Researcher: The target is a PPOX class F420-dependent oxidoreductase from Chloroflexota.

Target sequence: MRHIAGKLPTKEKLPMSAEINDNLKDLLERPLIVAFATSNPDGQPQVTPVWASLEGEQVWINSAVGRRKDRNIRANPKVTVLVIDPENAFHWAEIRGEVVEFDESDAALAHINKLSGMYAGNDDYYAWNPEGRGKEQRVIYKIQPTRVNGM

Starting minibinder sequence: MSDREKREEAMEEMMAEVEELLAEARKIDGKSKKGRKKAKKLRKEAFKLIFMVAELRAEMEDKDDR

Predicted structure:
Amino acid sequence: MRHIAGKLPTKEKLPMSAEINDNLKDLLERPLIVAFATSNPDGQPQVTPVWASLEGEQVWINSAVGRRKDRNIRANPKVTVLVIDPENAFHWAEIRGEVVEFDESDAALAHINKLSGMYAGNDDYYAWNPEGRGKEQRVIYKIQPTRVNGM
Amino acid sequence: MSDREKREEAMEEMMAEVEELLAEARKIDGKSKKGRKKAKKLRKEAFKLIFMVAELRAEMEDKDDR
């Protein structure tokens, strides 16, 4: 009884979740650079180029714990992803979403290695500095889309 | 060597290789069908390195951002 209230949302919260249209999924399955927007504490948008993957209905982005974007997301999990087809500027997707999970397990290292294979052709992300392995904590931001726009 | 210095050195080495690949591609492109095909492959290899350099640079900038 203590979690039921007449004005509180229930199953109707499902419309806040969005699916990525089939015609836009190629933009996240190809190794395209993604613009990733987070909010700084002072309200200044931070936008950085990142690698991303489509995992089921989620967009996954990889970073290291303690970066500016990491601190931004932990303070405000609302994020935006924009990707534009470099071969057709009329083909693009804006995905507004919320980070619903921070995965700092060994899966985060596996994920950055997967991205490295997709984007750079080398599935060992730390090959450039093998002695740096384990010197930072990787994290997956698992982004649930809440609104999708594009063509 | 610090993390920043190692990252910068790796980016410099990768960009030097990019310049070599692109220079070779320019030299052989447009000379024959075989040359044009190899030039495309060299540019593709260069872009893979550029993607990695871009990632390392973005990580360094984000790490330094206050």
């Amino acid at each position: 009884m203590r979690h039921i209230a007449g004005k509180l949302p229930t199953k109707e919260k499902l419309p806040m979740s969005a699916e990525i249209n089939d015609n836009l999924k190629d933009l996240l399955e190809r190794p395209l650079i993604v613009a990733f927007a987070t909010s700084n504490p002072d309200g200044q948008p931070q936008v950085t180029p990142v690698w991303a993957s489509l995992e089921g209905e989620q967009v996954w982005i990889n970073s290291a714990v303690g970066r500016r974007k990491d601190r931004n997301i932990r303070a405000n999990p609302k994020v935006t992803v924009l990707v534009i087809d470099p071969e057709n500027a009329f083909h693009w997707a804006e995905i507004r979403g919320e980070v619903v999970e921070f995965d700092e397990s060994d899966a985060a290292l596996a994920h950055i290695n997967k991205l490295s294979g997709m984007y750079a052709g080398n599935d060992d992300y730390y090959a450039w500095n093998p002695e740096g392995r384990g010197k930072e904590q990787r994290v997956i931001y698992k982004i649930q889309p809440t609104r999708v726009n594009g063509m | 060597m610090s993390d920043r210095e190692k990252r910068e050195e790796a980016m410099e080495e990768m960009m030097a290789e990019v310049e070599e690949l692109l220079a070779e591609a320019r030299k052989i492109d447009g000379k024959s069908k075989k040359g044009r095909k190899k030039a495309k492959k060299l540019r593709k290899e260069a872009f893979k390195l550029i993607f990695m350099v871009a990632e390392l640079r973005a990580e360094m900038e984000d790490k330094d951002d206050r």

Modeller: Every structure and outcome here comes from a prediction model, and no binding has been measured.

Researcher: What happens with A to G at position 58, in the binder's second helix?

Modeller: The variant underperforms in silico. A58 only grazes the target's P49, yet with glycine the model cannot place the binder confidently. Glycine removes the methyl group and tends to loosen a helix, and either could matter. Alanine stays.

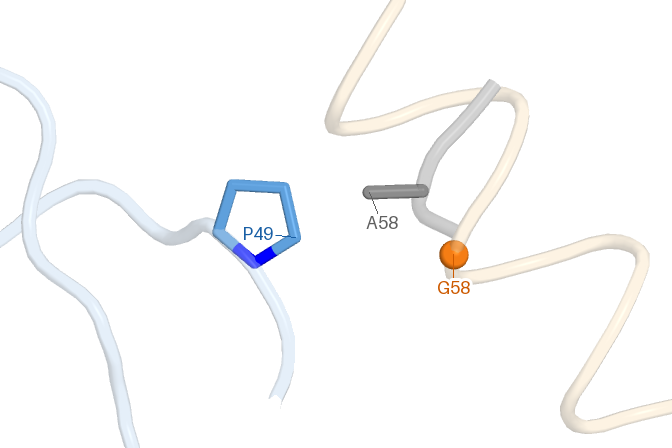
The change A to G at position 58 beside target P49, with the old side chain in gray, the new one in orange and the target's residues in blue. These views use one predicted model apiece and draw its polar contacts as dashes; the text counts only contacts that most of the models share.

Researcher: And D to H at position 3, in the first helix?

Modeller: It comes out about level in the prediction, so the parent is kept. D3 makes only glancing contact with the target's N129, which may be why its charge matters little. The variant's pose is uncertain, so I can't say what histidine touches.

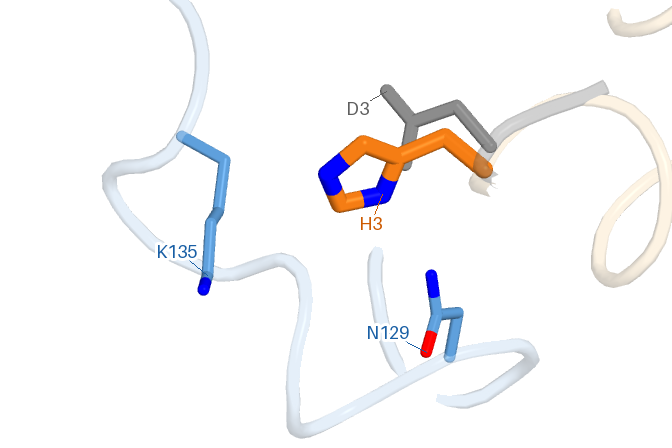
D to H at position 3 near target N129 and K135, with the variant laid onto the parent's pose.

Researcher: What about F to N at position 51, in the second helix?

Modeller: That is predicted to bind better, and it becomes the parent. F51 lies against the target's I33 and Y119. Asparagine gives up I33 but stays against Y119 and forms a hydrogen bond to its backbone. A small amide can satisfy a backbone polar group as a phenyl ring cannot, which probably outweighs the lost hydrophobic contact.

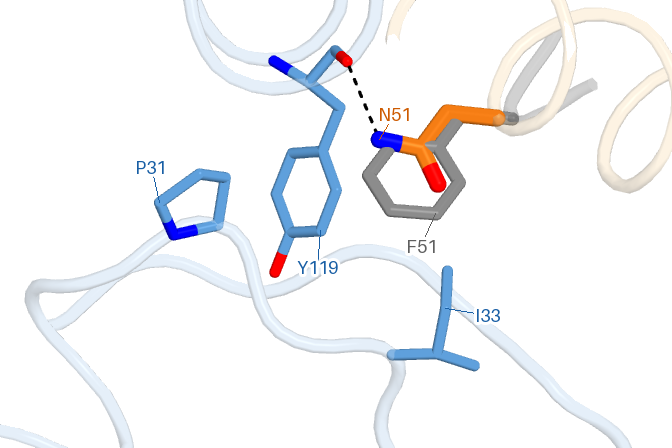
F to N at position 51, with target P31, I33 and Y119.

Researcher: One turn along that helix, how does E to F at position 55 fare?

Modeller: It outperforms the parent in silico and is carried forward. E55 rests against the target's W51 and Y125, with a hydrogen bond to Y125. Phenylalanine loses that bond, keeps both aromatic neighbors and also reaches the target's I112. This largely hydrophobic site plausibly suits a ring better than a carboxylate, which is costly to bury.

Elsewhere, the binder's N51 gains a backbone hydrogen bond to target W51, while its L56 and E59 settle against target Y125 and R67, respectively. Binder K48 loses touch with target G121, and binder D65 loses a hydrogen bond to target Q46.

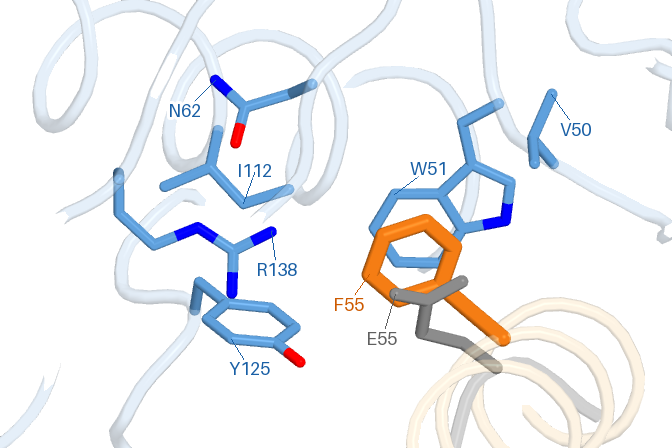
E to F at position 55, among target V50, W51, N62, I112, Y125 and R138.

Researcher: What does E to L at position 59 do?

Modeller: By the model, it is far less likely to bind, so glutamate stays. From the second helix, E59 forms salt bridges with the target's R67 and R138 and a hydrogen bond to Y125, although the target's acidic E136 is also close. Leucine can make none of these polar interactions, and no reliable pose emerges. The arginines seem to need an acidic partner here.

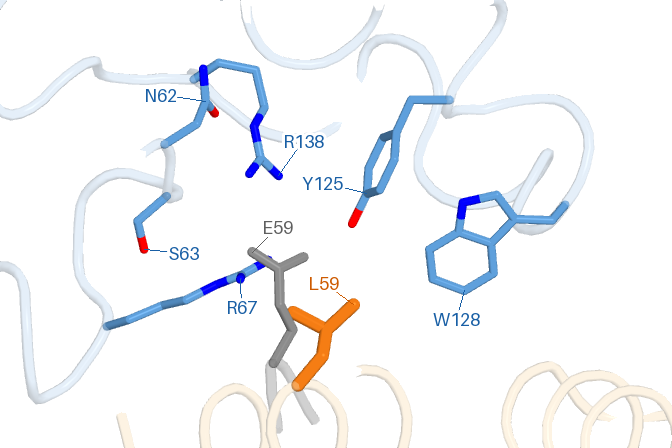
E to L at position 59, with target R67, Y125, W128 and R138 among its neighbors.

Researcher: And D to A at position 62, near the end of that helix?

Modeller: The variant comes out far behind in the prediction and is dropped. D62 forms a salt bridge with the target's K69 and hydrogen bonds to Q46 and the K69 backbone. It also lies against R68 and K69, and its own backbone bonds to that of R68. Alanine merely touches the target's R67.

The rest of the binder shifts too: M14 and M52 meet target W128 as R7 leaves it, and N51 loses its backbone bond to target W51. I infer that the aspartate's polar network helps hold the whole binder in register.

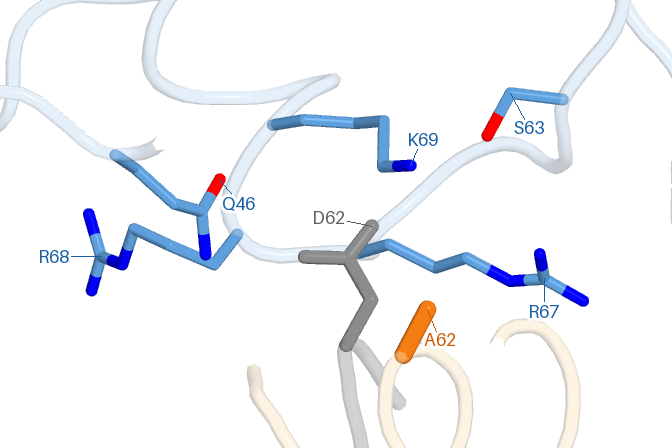
D to A at position 62, with target Q46, S63, R67, R68 and K69.

Researcher: What about two changes together, L to M at position 56 and E to F at position 59?

Modeller: The pair is predicted to bind much worse, and neither is kept. In the parent, L56 sits against the target's Y125 and W128, while E59 pairs with R67 and R138. The variant has no dependable pose. Losing the acid could be enough, given the result with leucine at 59, but methionine's share can't be separated out.

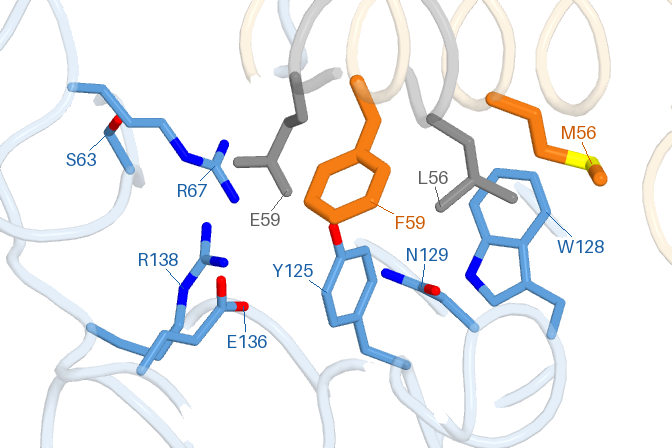
L to M at position 56 and E to F at position 59, with nearby target residues including R67, Y125, W128 and R138.

Researcher: How about K to I at position 6, in the first helix, with R to Y at position 66, at the tip of the binder's tail?

Modeller: This variant underperforms in silico, so the parent stands. K6 has a salt bridge with the target's E131, whereas isoleucine rests against N129. R66 makes backbone hydrogen bonds to the target's R68 and R71, whereas tyrosine finds no lasting contact. The binder's neighboring D65 also lets go of those two arginines. Polar contacts disappear at both ends of the binder, so either change could be responsible.

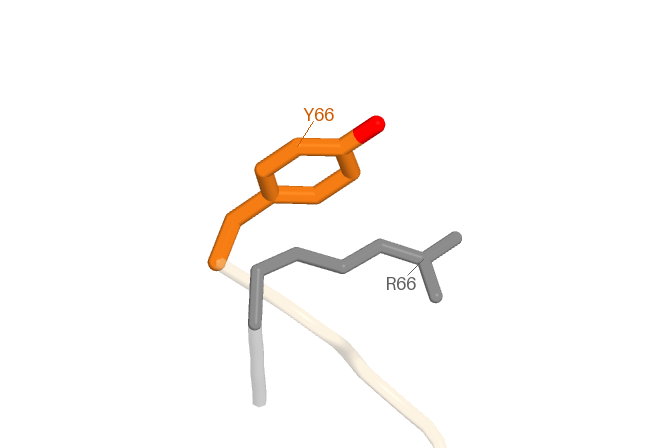
R to Y at position 66, with the parent laid onto the variant's pose and no target residue close enough to draw.

Researcher: Back at position 58, what does A to K do?

Modeller: It falls far behind in the prediction and is discarded. In this parent, A58 sits against the target's P49, and with lysine the model finds no convincing placement. A long, charged side chain probably doesn't fit there. Taken with the glycine result, this suggests a site for something small that also supports the helix.

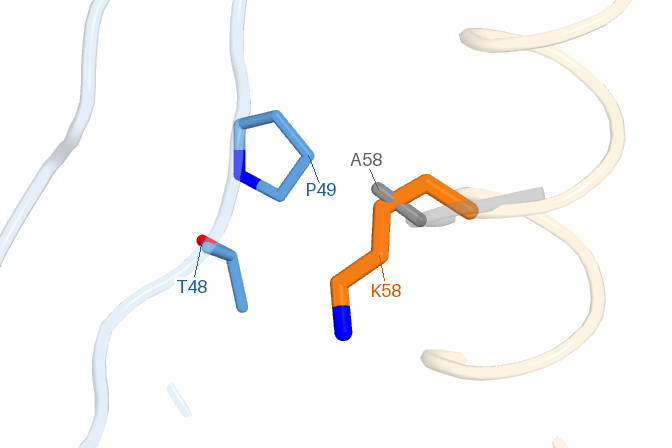
A to K at position 58, beside target T48 and P49.

Researcher: And F to Y at position 55?

Modeller: The model rates it about as likely to bind as the parent, so phenylalanine remains. Tyrosine keeps the contacts with the target's W51, I112 and Y125 and adds V50. It also forms hydrogen bonds to target R138 and the backbone of target N62. These bring no net gain, perhaps because they only repay the cost of taking the hydroxyl out of water. The shared ring appears to be what counts.

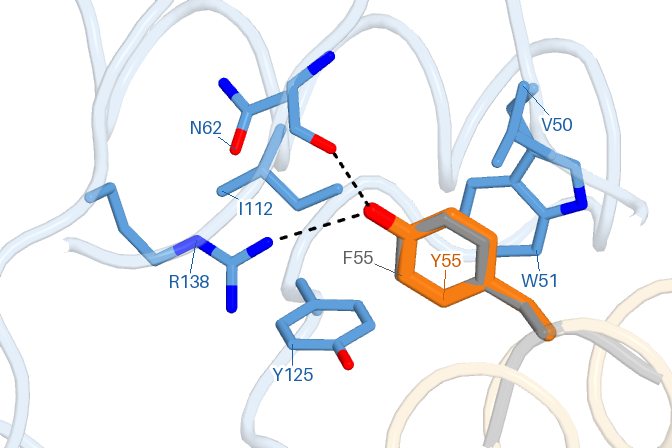
F to Y at position 55, surrounded by target V50, W51, N62, I112, Y125 and R138.

Researcher: What about R to D at position 66, on its own?

Modeller: It is predicted to bind worse, and arginine is retained. The backbone hydrogen bonds to the target's R68 and R71 give way to faint contact, although binder K48 regains target G121. An acid might seem a natural partner for two arginines, but no salt bridge appears. The loss may come from the tail sitting less well against the target.

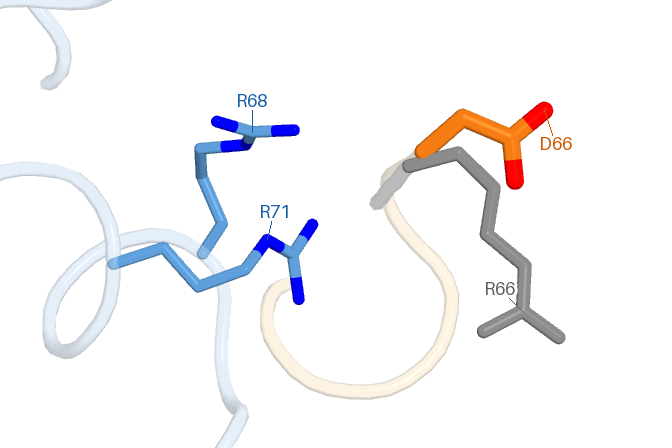
R to D at position 66, near target R68 and R71.

Researcher: How does K to R at position 48, in the second helix, compare?

Modeller: It performs about the same in silico and isn't adopted. Lysine lies against the target's A120, and arginine extends that to G121. Both are long, positive side chains, and neither has a charged partner here, which may explain the tie.

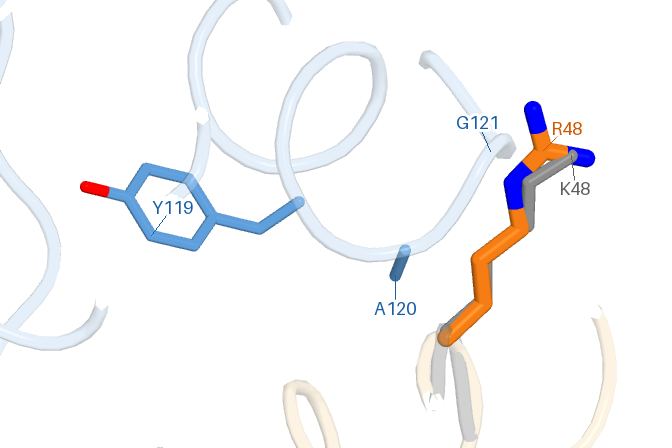
K to R at position 48, with target Y119, A120 and G121.

Researcher: And K to I at position 63, at the end of that helix?

Modeller: That variant comes out ahead in the prediction and becomes the parent. Both side chains lie against the target's R67, but isoleucine offers a nonpolar surface to the arginine's stem without bringing another positive charge. That may be the benefit. The binder's D65 also gains a salt bridge with target R68, which could contribute.

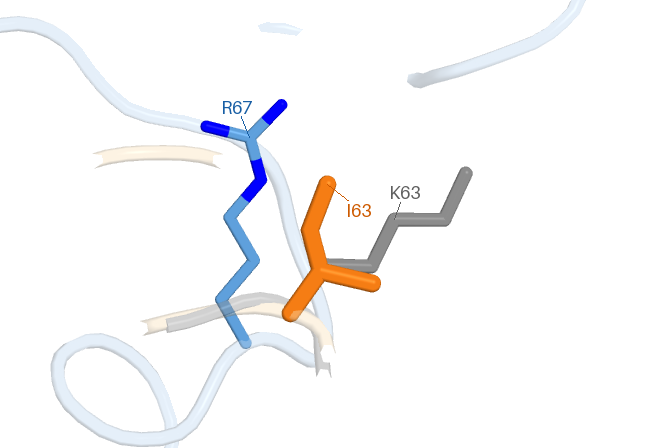
K to I at position 63, against target R67.

Researcher: What happens with R to N at position 66?

Modeller: Predicted binding is essentially unchanged, so the parent stays. Asparagine keeps the backbone hydrogen bond to the target's R68 and loses the one to R71. A positive charge therefore looks dispensable here. The R68 bond may matter more, since it is missing from both the aspartate and tyrosine variants, though those come from an earlier parent and the tyrosine has a companion change.

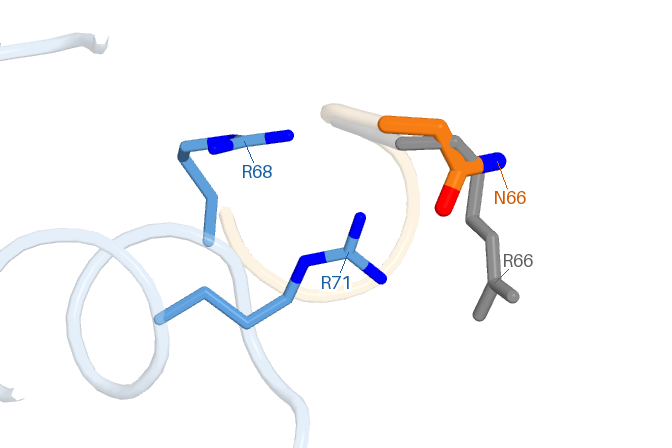
R to N at position 66, near target R68 and R71.

Researcher: And R to Q at position 7, in the first helix?

Modeller: It draws level in the prediction and isn't kept. Glutamine preserves the contact with the target's W128 and removes a positive charge near target R67. However, binder D3 now lies near the like-charged target E131, and binder E59 loses its hydrogen bond to target Y125 and its packing against R67. Binder M52 and D62 pick up target W128 and R67, respectively. The gains and losses may simply cancel.

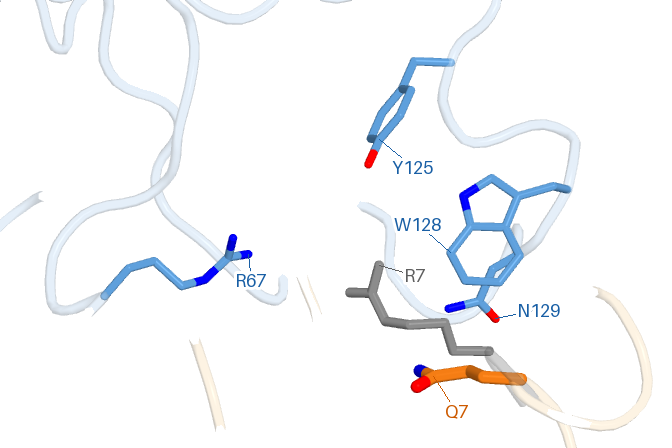
R to Q at position 7, with target R67, Y125, W128 and N129.

Researcher: What about K to H at position 48 together with A to I at position 54, both in the second helix?

Modeller: By the model, this variant is more likely to bind, and both changes are carried forward. Histidine touches the target's A120 and G121, where lysine touches only A120. A54 has no consistent target contact, while isoleucine reaches I33 and P49, restoring a hydrophobic partner for I33. That is an appealing explanation, since arginine at 48 also reaches G121 without benefit, but neither change appears alone, so the credit belongs to the pair.

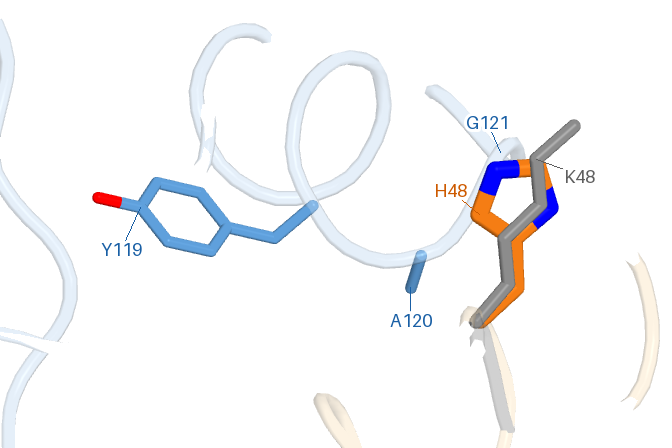
K to H at position 48, with target Y119, A120 and G121.

Researcher: Which design is best overall?

Modeller: That last variant, which is predicted to bind far better than the starting design and has a confidently modelled interface. It carries K to H at 48, F to N at 51, A to I at 54, E to F at 55 and K to I at 63.

Its sequence is: MSDREKREEAMEEMMAEVEELLAEARKIDGKSKKGRKKAKKLRKEAFHLINMVIFLRAEMEDIDDR

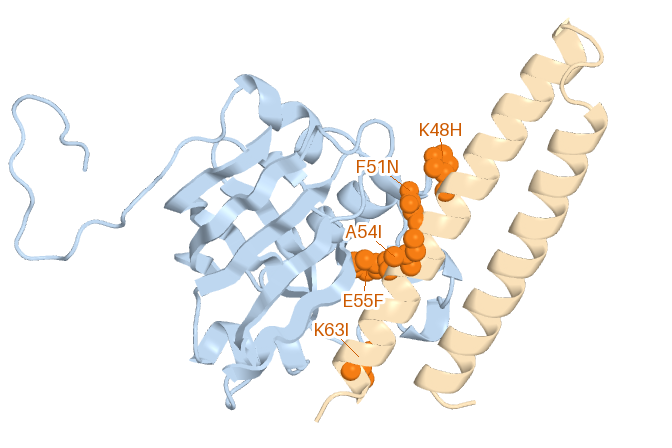
The whole final complex, with the target in pale blue, the binder in pale orange and the side chains that differ from the start as orange spheres.

Researcher: So what does this target want from a binder?

Modeller: The predictions favor an interface carried by the second helix, with a hydrophobic middle and an acidic end. Position 55 suits an aromatic ring, F or Y, against the target's W51, I112 and Y125, flanked by the binder's M52 and L56. Position 51 suits a small amide that bonds to the backbone of target Y119, and 58 suits alanine against target P49. Histidine at 48 and isoleucine at 54 are favored as a pair.

The acids at 59 and 62 appear essential, the first for target R67 and R138 and the second for target K69 and Q46. Beyond them, the model prefers isoleucine to lysine at 63, and a tail that keeps its backbone bond to target R68, as with arginine or asparagine at 66. It disfavors nonpolar replacements for either acid, glycine or lysine at 58, and aspartate at 66.